Researcher: The target is a bacterial restriction endonuclease, and the binder is a nanobody.

Target sequence: MPSALEYEQQILTYDWEQLLTLWEAVESRDTPDWDAGKAFEYLVLRAFQLDQADVVYPYGVRVSGAEIEQIDGILYTEGLACLVECKDWSDGVSIEPIAKMRNQLMRRHASTIGIVFSQGGFTVPAIILARYVAPQMILLWNGDEVGYALRQRQMRSSLRAKYRFCIEQGDPLFDIRPREEREVL

Starting nanobody: QVQLVESGGGLVQAGGSLRLSCAASRRTPGLDAMAWFRQAPGKEREFVAKIKWGNGRTTYGDSVKGRFTISRDNAEYLVYLQMDSLKPEDTAVYYCAAKVYVKVGKKYEPKIYWGQGTQVTVSS

Co-folded model of the target and the binder:
Amino acid sequence: MPSALEYEQQILTYDWEQLLTLWEAVESRDTPDWDAGKAFEYLVLRAFQLDQADVVYPYGVRVSGAEIEQIDGILYTEGLACLVECKDWSDGVSIEPIAKMRNQLMRRHASTIGIVFSQGGFTVPAIILARYVAPQMILLWNGDEVGYALRQRQMRSSLRAKYRFCIEQGDPLFDIRPREEREVL
Amino acid sequence: QVQLVESGGGLVQAGGSLRLSCAASRRTPGLDAMAWFRQAPGKEREFVAKIKWGNGRTTYGDSVKGRFTISRDNAEYLVYLQMDSLKPEDTAVYYCAAKVYVKVGKKYEPKIYWGQGTQVTVSS
């Protein structure tokens, strides 16, 4: 299976249409050229990069030659510095990935925020935990929102909308999709 | 552009069952979800059930949970609604709907296609 560098080199060749094709494969769980969960991780970061955000692809944090932490990605955009976690699970993300993200944020500068992308969404306990991680902030993106943002080519503006809503209303799960899209289908 | 054809409606006694089918008229690139809605005379259209095309995830309206089941045949672009334990208040015209993302310029816009409906009548 490809290395992290090989995955990064591969995804850097994708344009928006190739990302949409990959997204459809991720949704149908048919990504034979990618290790479990890797297609989703690299897809999300590439989409932000195509939308002109600065991104850091997955990497290991090392101290004295030993890897102490694996980071799924970093986003620098909209005046924000964001740690990224991506979960390509069919079931919703539970409290554990939220708690992990909170711990990672505690080891970073206070201005750093977290973003968890979950293809299958979030459990009620996970959403509750994400509301109560102050002084940290963890924004939540479900798969329907990822698909919508890809189709609109609006990764950065969607992030900004979620960030602002979380500041103004304390809710990290603002749905970026238009009301009519959410209500009908 | 996409045509949806419902079938399987009819008259059934309370407590009975029916299975509705909906077929898309062609292969449908960009299909995101298919759903069933219903409308009784004098009432607004009500959501019944939805299935996401890519992953099969289902959602149900509160009034039908536990009694109705939506399912699909990916290869044939078919969606089904199995309706069990039917009640007179389930009497309505049932509509199939599909959400399809259509390319408009460089972006994709959602479009909703509706079938013509099939009558379901549940007698007491």
């Amino acid at each position: 299976m490809p290395s992290a560098l090989e995955y990064e080199q591969q995804i850097l060749t994708y344009d928006w249409e190739q990302l949409l094709t990959l997204w459809e494969a991720v949704e149908s769980r048919d990504t034979p050229d990618w290790d479990a969960g890797k297609a989703f991780e690299y897809l999300v970061l590439r989409a932000f990069q195509l939308d002109q955000a600065d991104v850091v692809y997955p990497y290991g944090v090392r101290v004295s030659g030993a890897e102490i932490e694996q980071i799924d990605g970093i986003l620098y955009t909209e005046g924000l510095a964001c740690l990224v976690e991506c979960k390509d699970w069919s079931d919703g993300v539970s409290i554990e990935p939220i708690a992990k993200m909170r711990n990672q944020l505690m080891r970073r500068h206070a201005s750093t925020i977290g973003i968890v992308f979950s293809q299958g969404g979030f459990t009620v306990p996970a959403i509750i935990l994400a509301r109560y991680v102050a002084p940290q902030m963890i924004l939540l993106w479900n798969g329907d929102e990822v698909g919508y943002a890809l189709r609109q080519r609006q990764m950065r503006s969607s992030l900004r909308a979620k960030y602002r809503f979380c500041i103004e209303q304390g809710d990290p799960l603002f749905d970026i999709r238009p009301r009519e899209e959410r209500e009908v289908l | 552009q996409v045509q949806l054809v419902e079938s399987g409606g009819g008259l059934v006694q309370a407590g009975g069952s029916l299975r509705l089918s909906c077929a898309a008229s062609r292969r449908t690139p960009g299909l995101d979800a298919m759903a069933w809605f219903r409308q009784a005379p004098g009432k607004e259209r009500e959501f019944v059930a939805k299935i996401k095309w890519g992953n099969g995830r289902t959602t149900y309206g509160d009034s039908v949970k536990g009694r109705f089941t939506i399912s699909r045949d990916n290869a044939e672009y078919l969606v089904y609604l199995q309706m069990d334990s039917l009640k007179p208040e389930d009497t309505a015209v049932y509509y199939c709907a599909a959400k399809v993302y259509v390319k408009v310029g460089k972006k994709y816009e959602p479009k909703i296609y509706w079938g013509q409906g099939t009558q379901v009548t549940v007698s007491s």

Where is the site?

Modeller: It spans helices and loops of the target, including the stretch from E17 to S28, D144, R151 to Q154, and the tail from E181 to L185. Numbering is sequential along each chain, with no antibody scheme. Every structure and binding outcome here comes from computed predictions rather than measurement.

Researcher: The first trial is E109T in the binder's CDR3, where the glutamate grazes target Q152. Would it hold the target more firmly?

Modeller: No, about as firmly in the prediction, so E109 stays. Threonine makes no lasting contact, and there was probably little to lose.

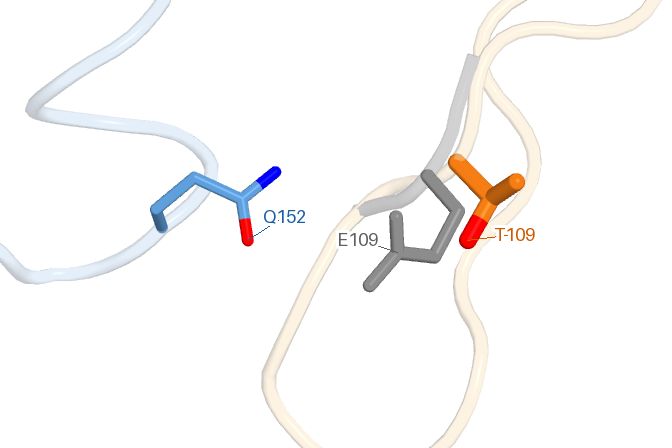
E109T beside target Q152, with the old side chain gray, the new one orange and target residues blue. The close-ups each come from a single predicted structure, whose polar contacts are dashed; a bond that most other predictions lack is treated as absent in the text.

Researcher: In CDR2, G54 only brushes target E27 and S28. Does G54N weaken or strengthen the grip?

Modeller: It strengthens the predicted grip, and this variant becomes the working design. Asparagine lies against E27 and hydrogen-bonds to it. Its amide probably helps by offering that carboxylate a donor where glycine has no side chain.

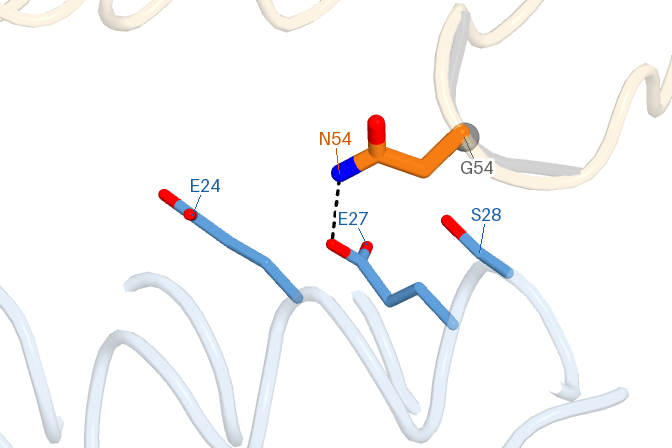
G54N with target E24, E27 and S28.

Researcher: Y108 in CDR3 hydrogen-bonds to target E17, rests against E17, L20 and R151, and bonds through its backbone to R151 and Q152. Which binds more tightly, Y108F or the working design?

Modeller: The working design, by prediction. Phenylalanine keeps the backbone bonds and still touches L20 and R151, but loses E17. That points to the tyrosine hydroxyl as a useful part of the interface.

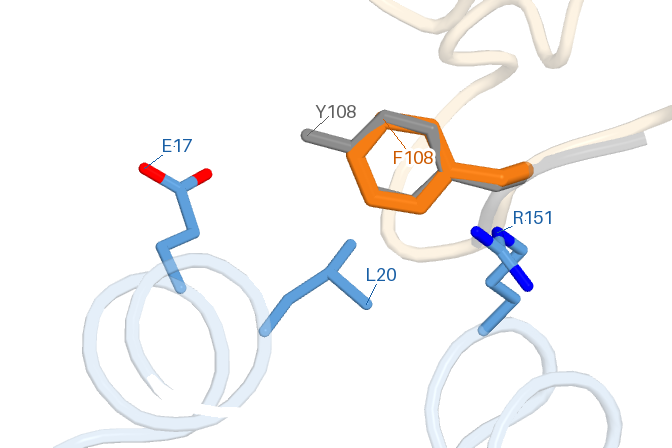
Y108F with target E17, L20 and R151.

Researcher: A35 in CDR1 sits against target L185. Would A35P give a firmer hold?

Modeller: No, the modelled hold is about the same, and alanine stays. Proline hardly reaches L185, while other contacts come and go, perhaps cancelling out.

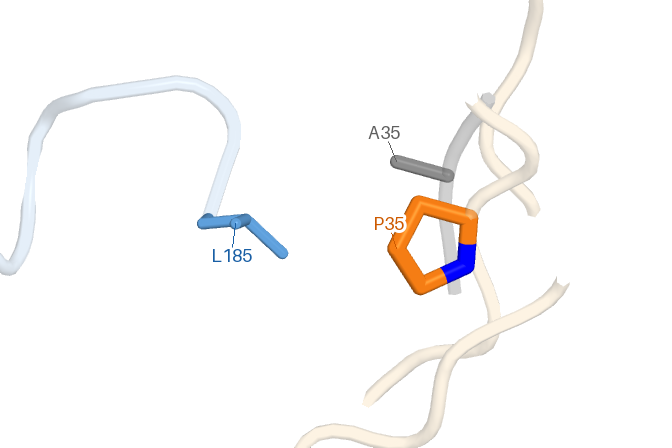
A35P with target L185.

Researcher: Y101 in CDR3 leans on target R151 and hydrogen-bonds to target E181. What does Y101E do to the grip?

Modeller: It is predicted to weaken it. Glutamate forms a salt bridge with R151 but also sits near the negative E181. Repulsion and the missing ring probably outweigh the new attraction.

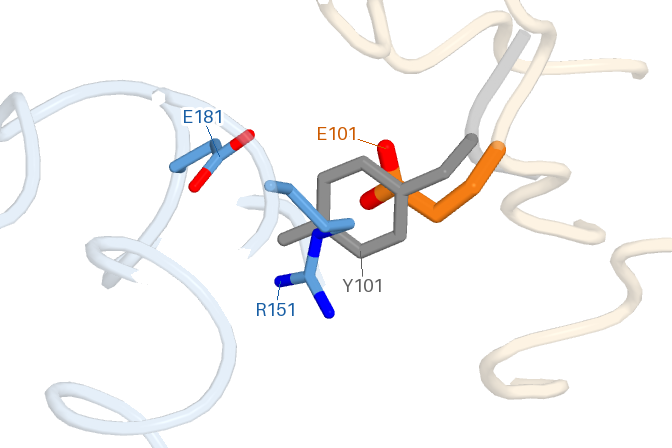
Y101E with target R151 and E181.

Researcher: Back at binder Y108, with its ring against target E17, L20 and R151, how does Y108S compare with the working design?

Modeller: The working design is expected to bind far more tightly. Serine retains the backbone bonds and touches R151, but reaches neither E17 nor L20. The drop exceeds phenylalanine's, suggesting that the ring matters as well as the hydroxyl.

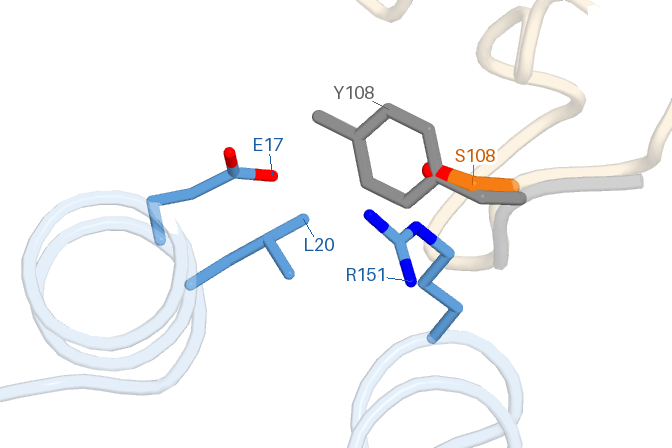
Y108S with target E17, L20 and R151.

Researcher: Would Y108W, replacing that same E17-bonded tyrosine with a larger ring, hold on more firmly?

Modeller: No, less firmly in the model. Tryptophan keeps L20, R151 and the backbone bonds but loses E17. Its ring NH can donate a hydrogen bond, though apparently not from the place this glutamate needs.

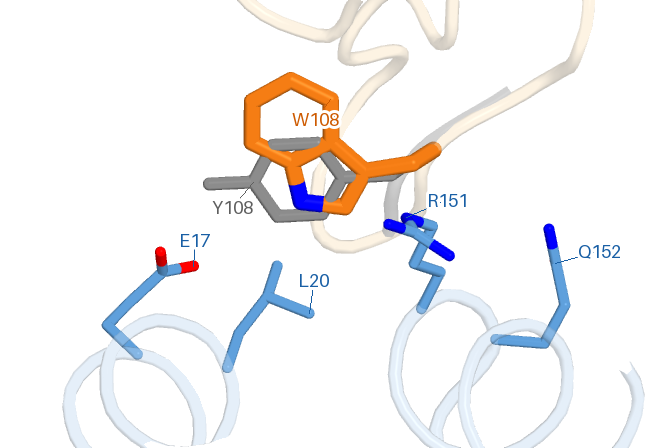
Y108W with target E17, L20, R151 and Q152.

Researcher: Binder Y101 touches both R151 and E181 on the target. Does Y101S strengthen or weaken binding?

Modeller: It greatly weakens predicted binding. Serine only skims R151 and makes no bond to E181. It seems too short to span the gap, whereas glutamate at least stayed against R151.

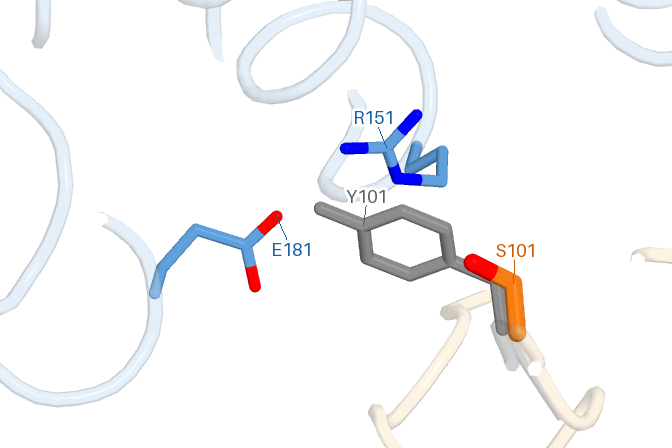
Y101S with target R151 and E181.

Researcher: Y108V puts a branched hydrophobic residue where the binder's tyrosine meets target E17, L20 and R151. Which is tighter, this variant or the working design?

Modeller: The working design, by a wide predicted margin. The variant has no reliable modelled placement, so its contacts cannot be read. Valine lacks both ring and hydroxyl, which may be why.

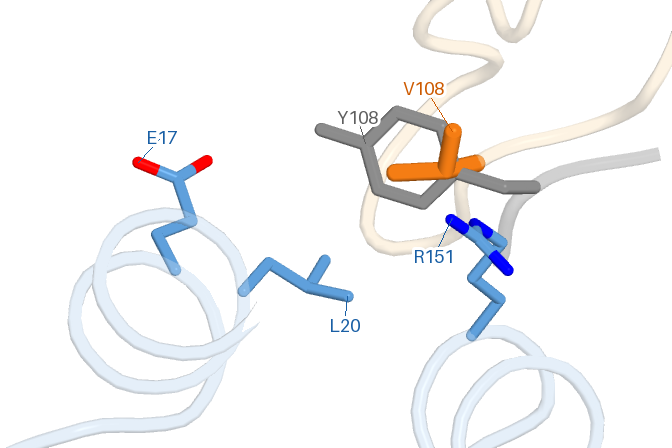
Y108V with target E17, L20 and R151.

Researcher: K103 in CDR3 forms a salt bridge with target E17. Would the binder hold more firmly with K103L?

Modeller: No, the computed hold is weaker, so lysine stays. Leucine finds no stable partner, and binder K106 no longer rests against target R153. The lost charge pair is the likeliest cause.

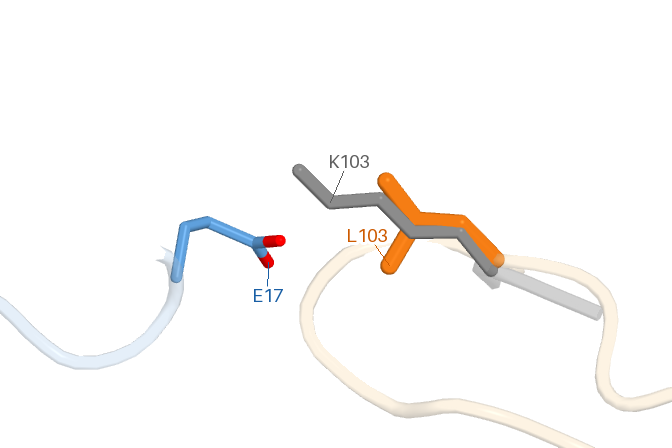
K103L with target E17.

Researcher: Y101R places a positive charge where the binder's tyrosine contacts target R151 and E181. Is the grip weaker or stronger?

Modeller: Weaker, according to the prediction. Arginine bridges to E181 but lies against the positive R151, mirroring glutamate's problem. Several other contacts also slip, including binder Y108 resting on target E17. Between opposite charges, a long neutral side chain seems to fit best.

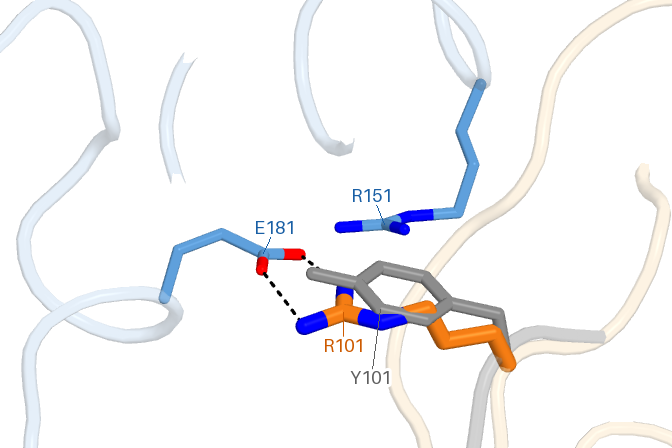
Y101R with target R151 and E181.

Researcher: A98 in CDR3 has only glancing contact with target L185. How do A98L and the working design compare?

Modeller: They look equivalent in predicted binding, and A98 stays. Leucine makes no persistent target contact, so its added bulk probably contributes little.

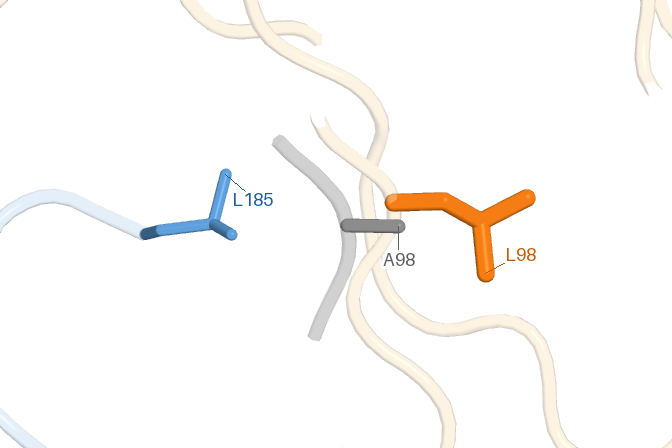
A98L with target L185.

Researcher: K106 in CDR3 lies along target R153 and hydrogen-bonds to it through the backbone. Would K106Y hold more firmly?

Modeller: No, about as firmly in the model, so it is not carried forward. Tyrosine still lies along R153, though the backbone bond goes. Neither that bond nor the lysine's charge appears essential.

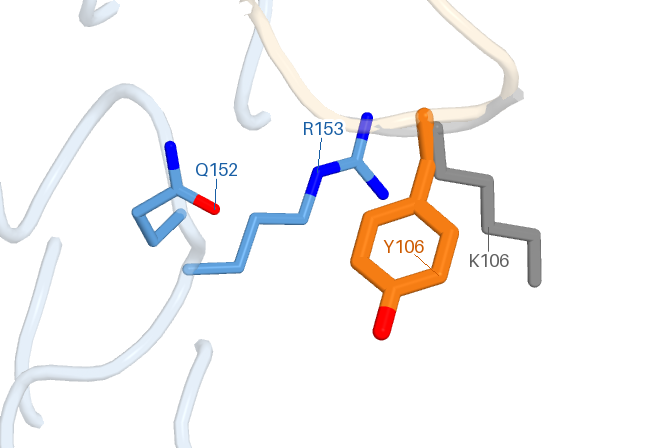
K106Y with target Q152 and R153.

Researcher: K99 in CDR3 touches target E181 and L185, forms a salt bridge with E181, and sits near the positive target R177. Does K99L weaken or strengthen the grip?

Modeller: It strengthens the computed grip and joins G54N in the working design. Leucine still touches E181 and L185, giving up the salt bridge but escaping the repulsion from R177. That relief, and a nonpolar partner for L185, may explain the gain. Contacts also change elsewhere, including a new salt bridge from binder K52 to target E27, so the cause may not be wholly local.

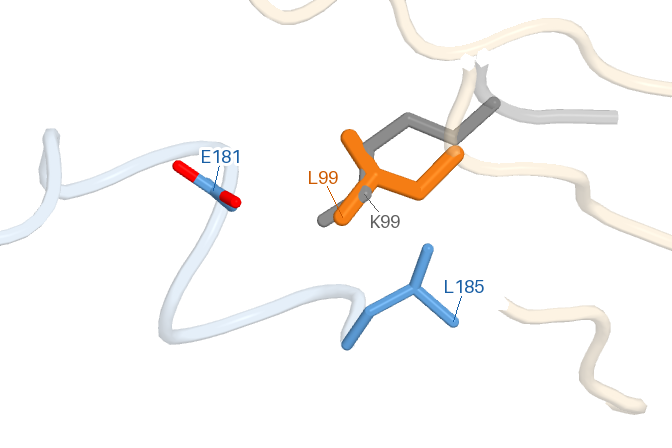
K99L with target E181 and L185.

Researcher: G30 in CDR1 has no consistent contact with the target. Between G30R and the working design, which binds more tightly?

Modeller: G30R is predicted to, and it is carried forward. Arginine forms salt bridges with target E17 and E24, hydrogen-bonds to T21, and lies against L20 and E24. A long, positive side chain plausibly suits this acidic helix face. The binder also shifts, which may contribute: its D32 moves clear of target E27 and D144, and its Y101 gains a hydrogen bond to target R151.

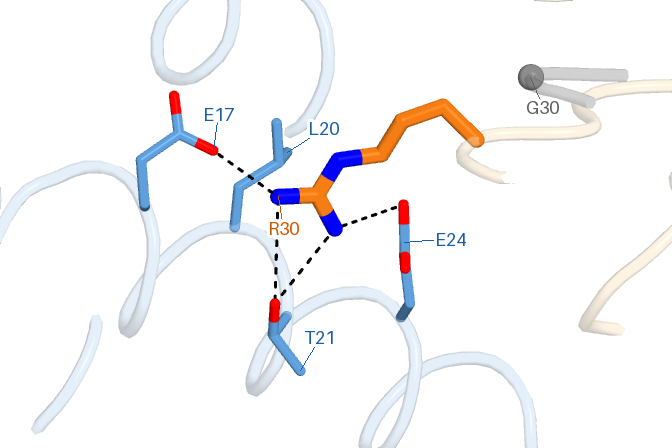
G30R with target E17, L20, T21 and E24.

Researcher: In this shifted position, binder Y108 still hydrogen-bonds to target E17 and touches L20 and R151. Would Y108W now hold more firmly?

Modeller: No, the predicted hold is again weaker, and tyrosine stays. Tryptophan does touch E17 this time, but forms no hydrogen bond with it. Binder K50 also loses its bond to the backbone of target L185. Every replacement modelled in place at 108 lacks the E17 bond, which suggests that touching is not enough.

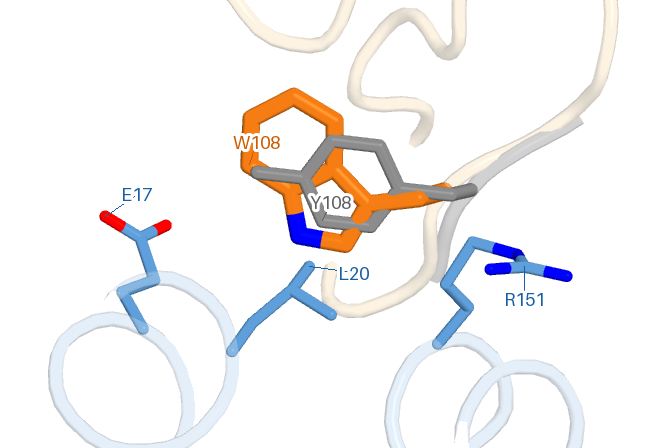
Y108W with target E17, L20 and R151.

Researcher: Binder K106 still has its contact and backbone bond with target R153. What does K106H do to the grip?

Modeller: The modelled grip is essentially unchanged, so lysine stays. Histidine keeps both interactions and adds a hydrogen bond to R153. Meanwhile binder K50 loses its bond to target L185, and binder K52 its salt bridge to target D144, possibly offsetting the addition.

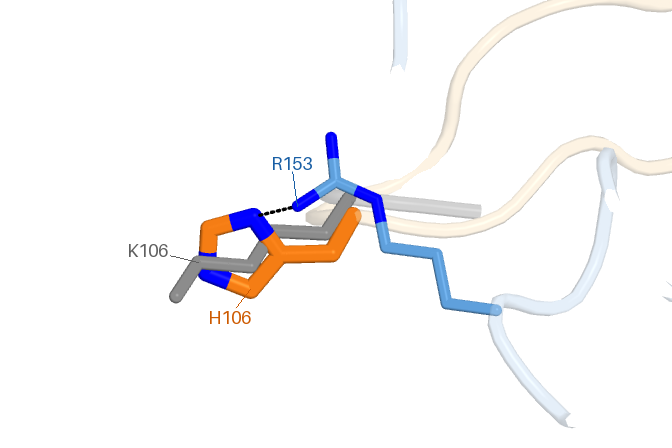
K106H with target R153.

Researcher: Which design is best overall?

Modeller: The one with the mutations G54N, K99L and G30R. It is predicted to bind far better than the starting nanobody, with a confidently modelled interface.

Final sequence: QVQLVESGGGLVQAGGSLRLSCAASRRTPRLDAMAWFRQAPGKEREFVAKIKWNNGRTTYGDSVKGRFTISRDNAEYLVYLQMDSLKPEDTAVYYCAALVYVKVGKKYEPKIYWGQGTQVTVSS

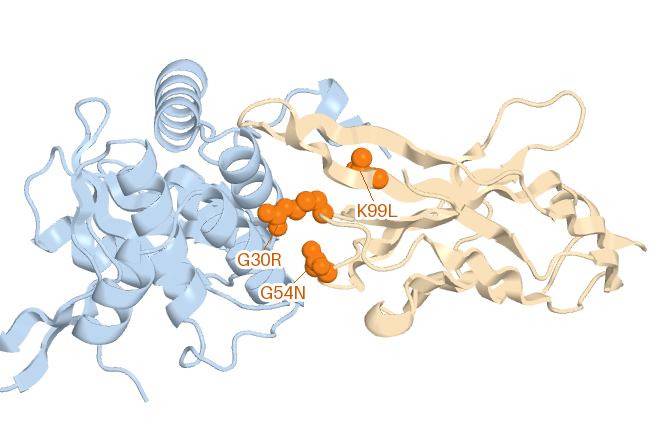
The final complex, with the target pale blue, the binder pale orange and the side chains that differ from the start as orange spheres.

Researcher: What does this target want from a binder?

Modeller: The predictions favor positive charges and hydrogen-bond donors along its acidic helix: binder R30 against E17 and E24, K103 against E17, and N54 against E27 and S28. Binder K52 and R57 pair with target D144, though no trial tests them directly.

They favor tyrosine at binder positions 101 and 108, which appear to anchor the interface. Y101 bonds to both R151 and E181, while Y108 sets its ring against L20 and R151 and bonds to E17. The target's V184 and L185 suit nonpolar partners, with binder L99 alongside F37 and I112.

What the predictions disfavor most is a small side chain in place of either tyrosine. Also avoid either charge at 101, rings that miss the E17 bond at 108, and leucine at 103. The changes tried at binder positions 35, 98, 106 and 109 make little predicted difference.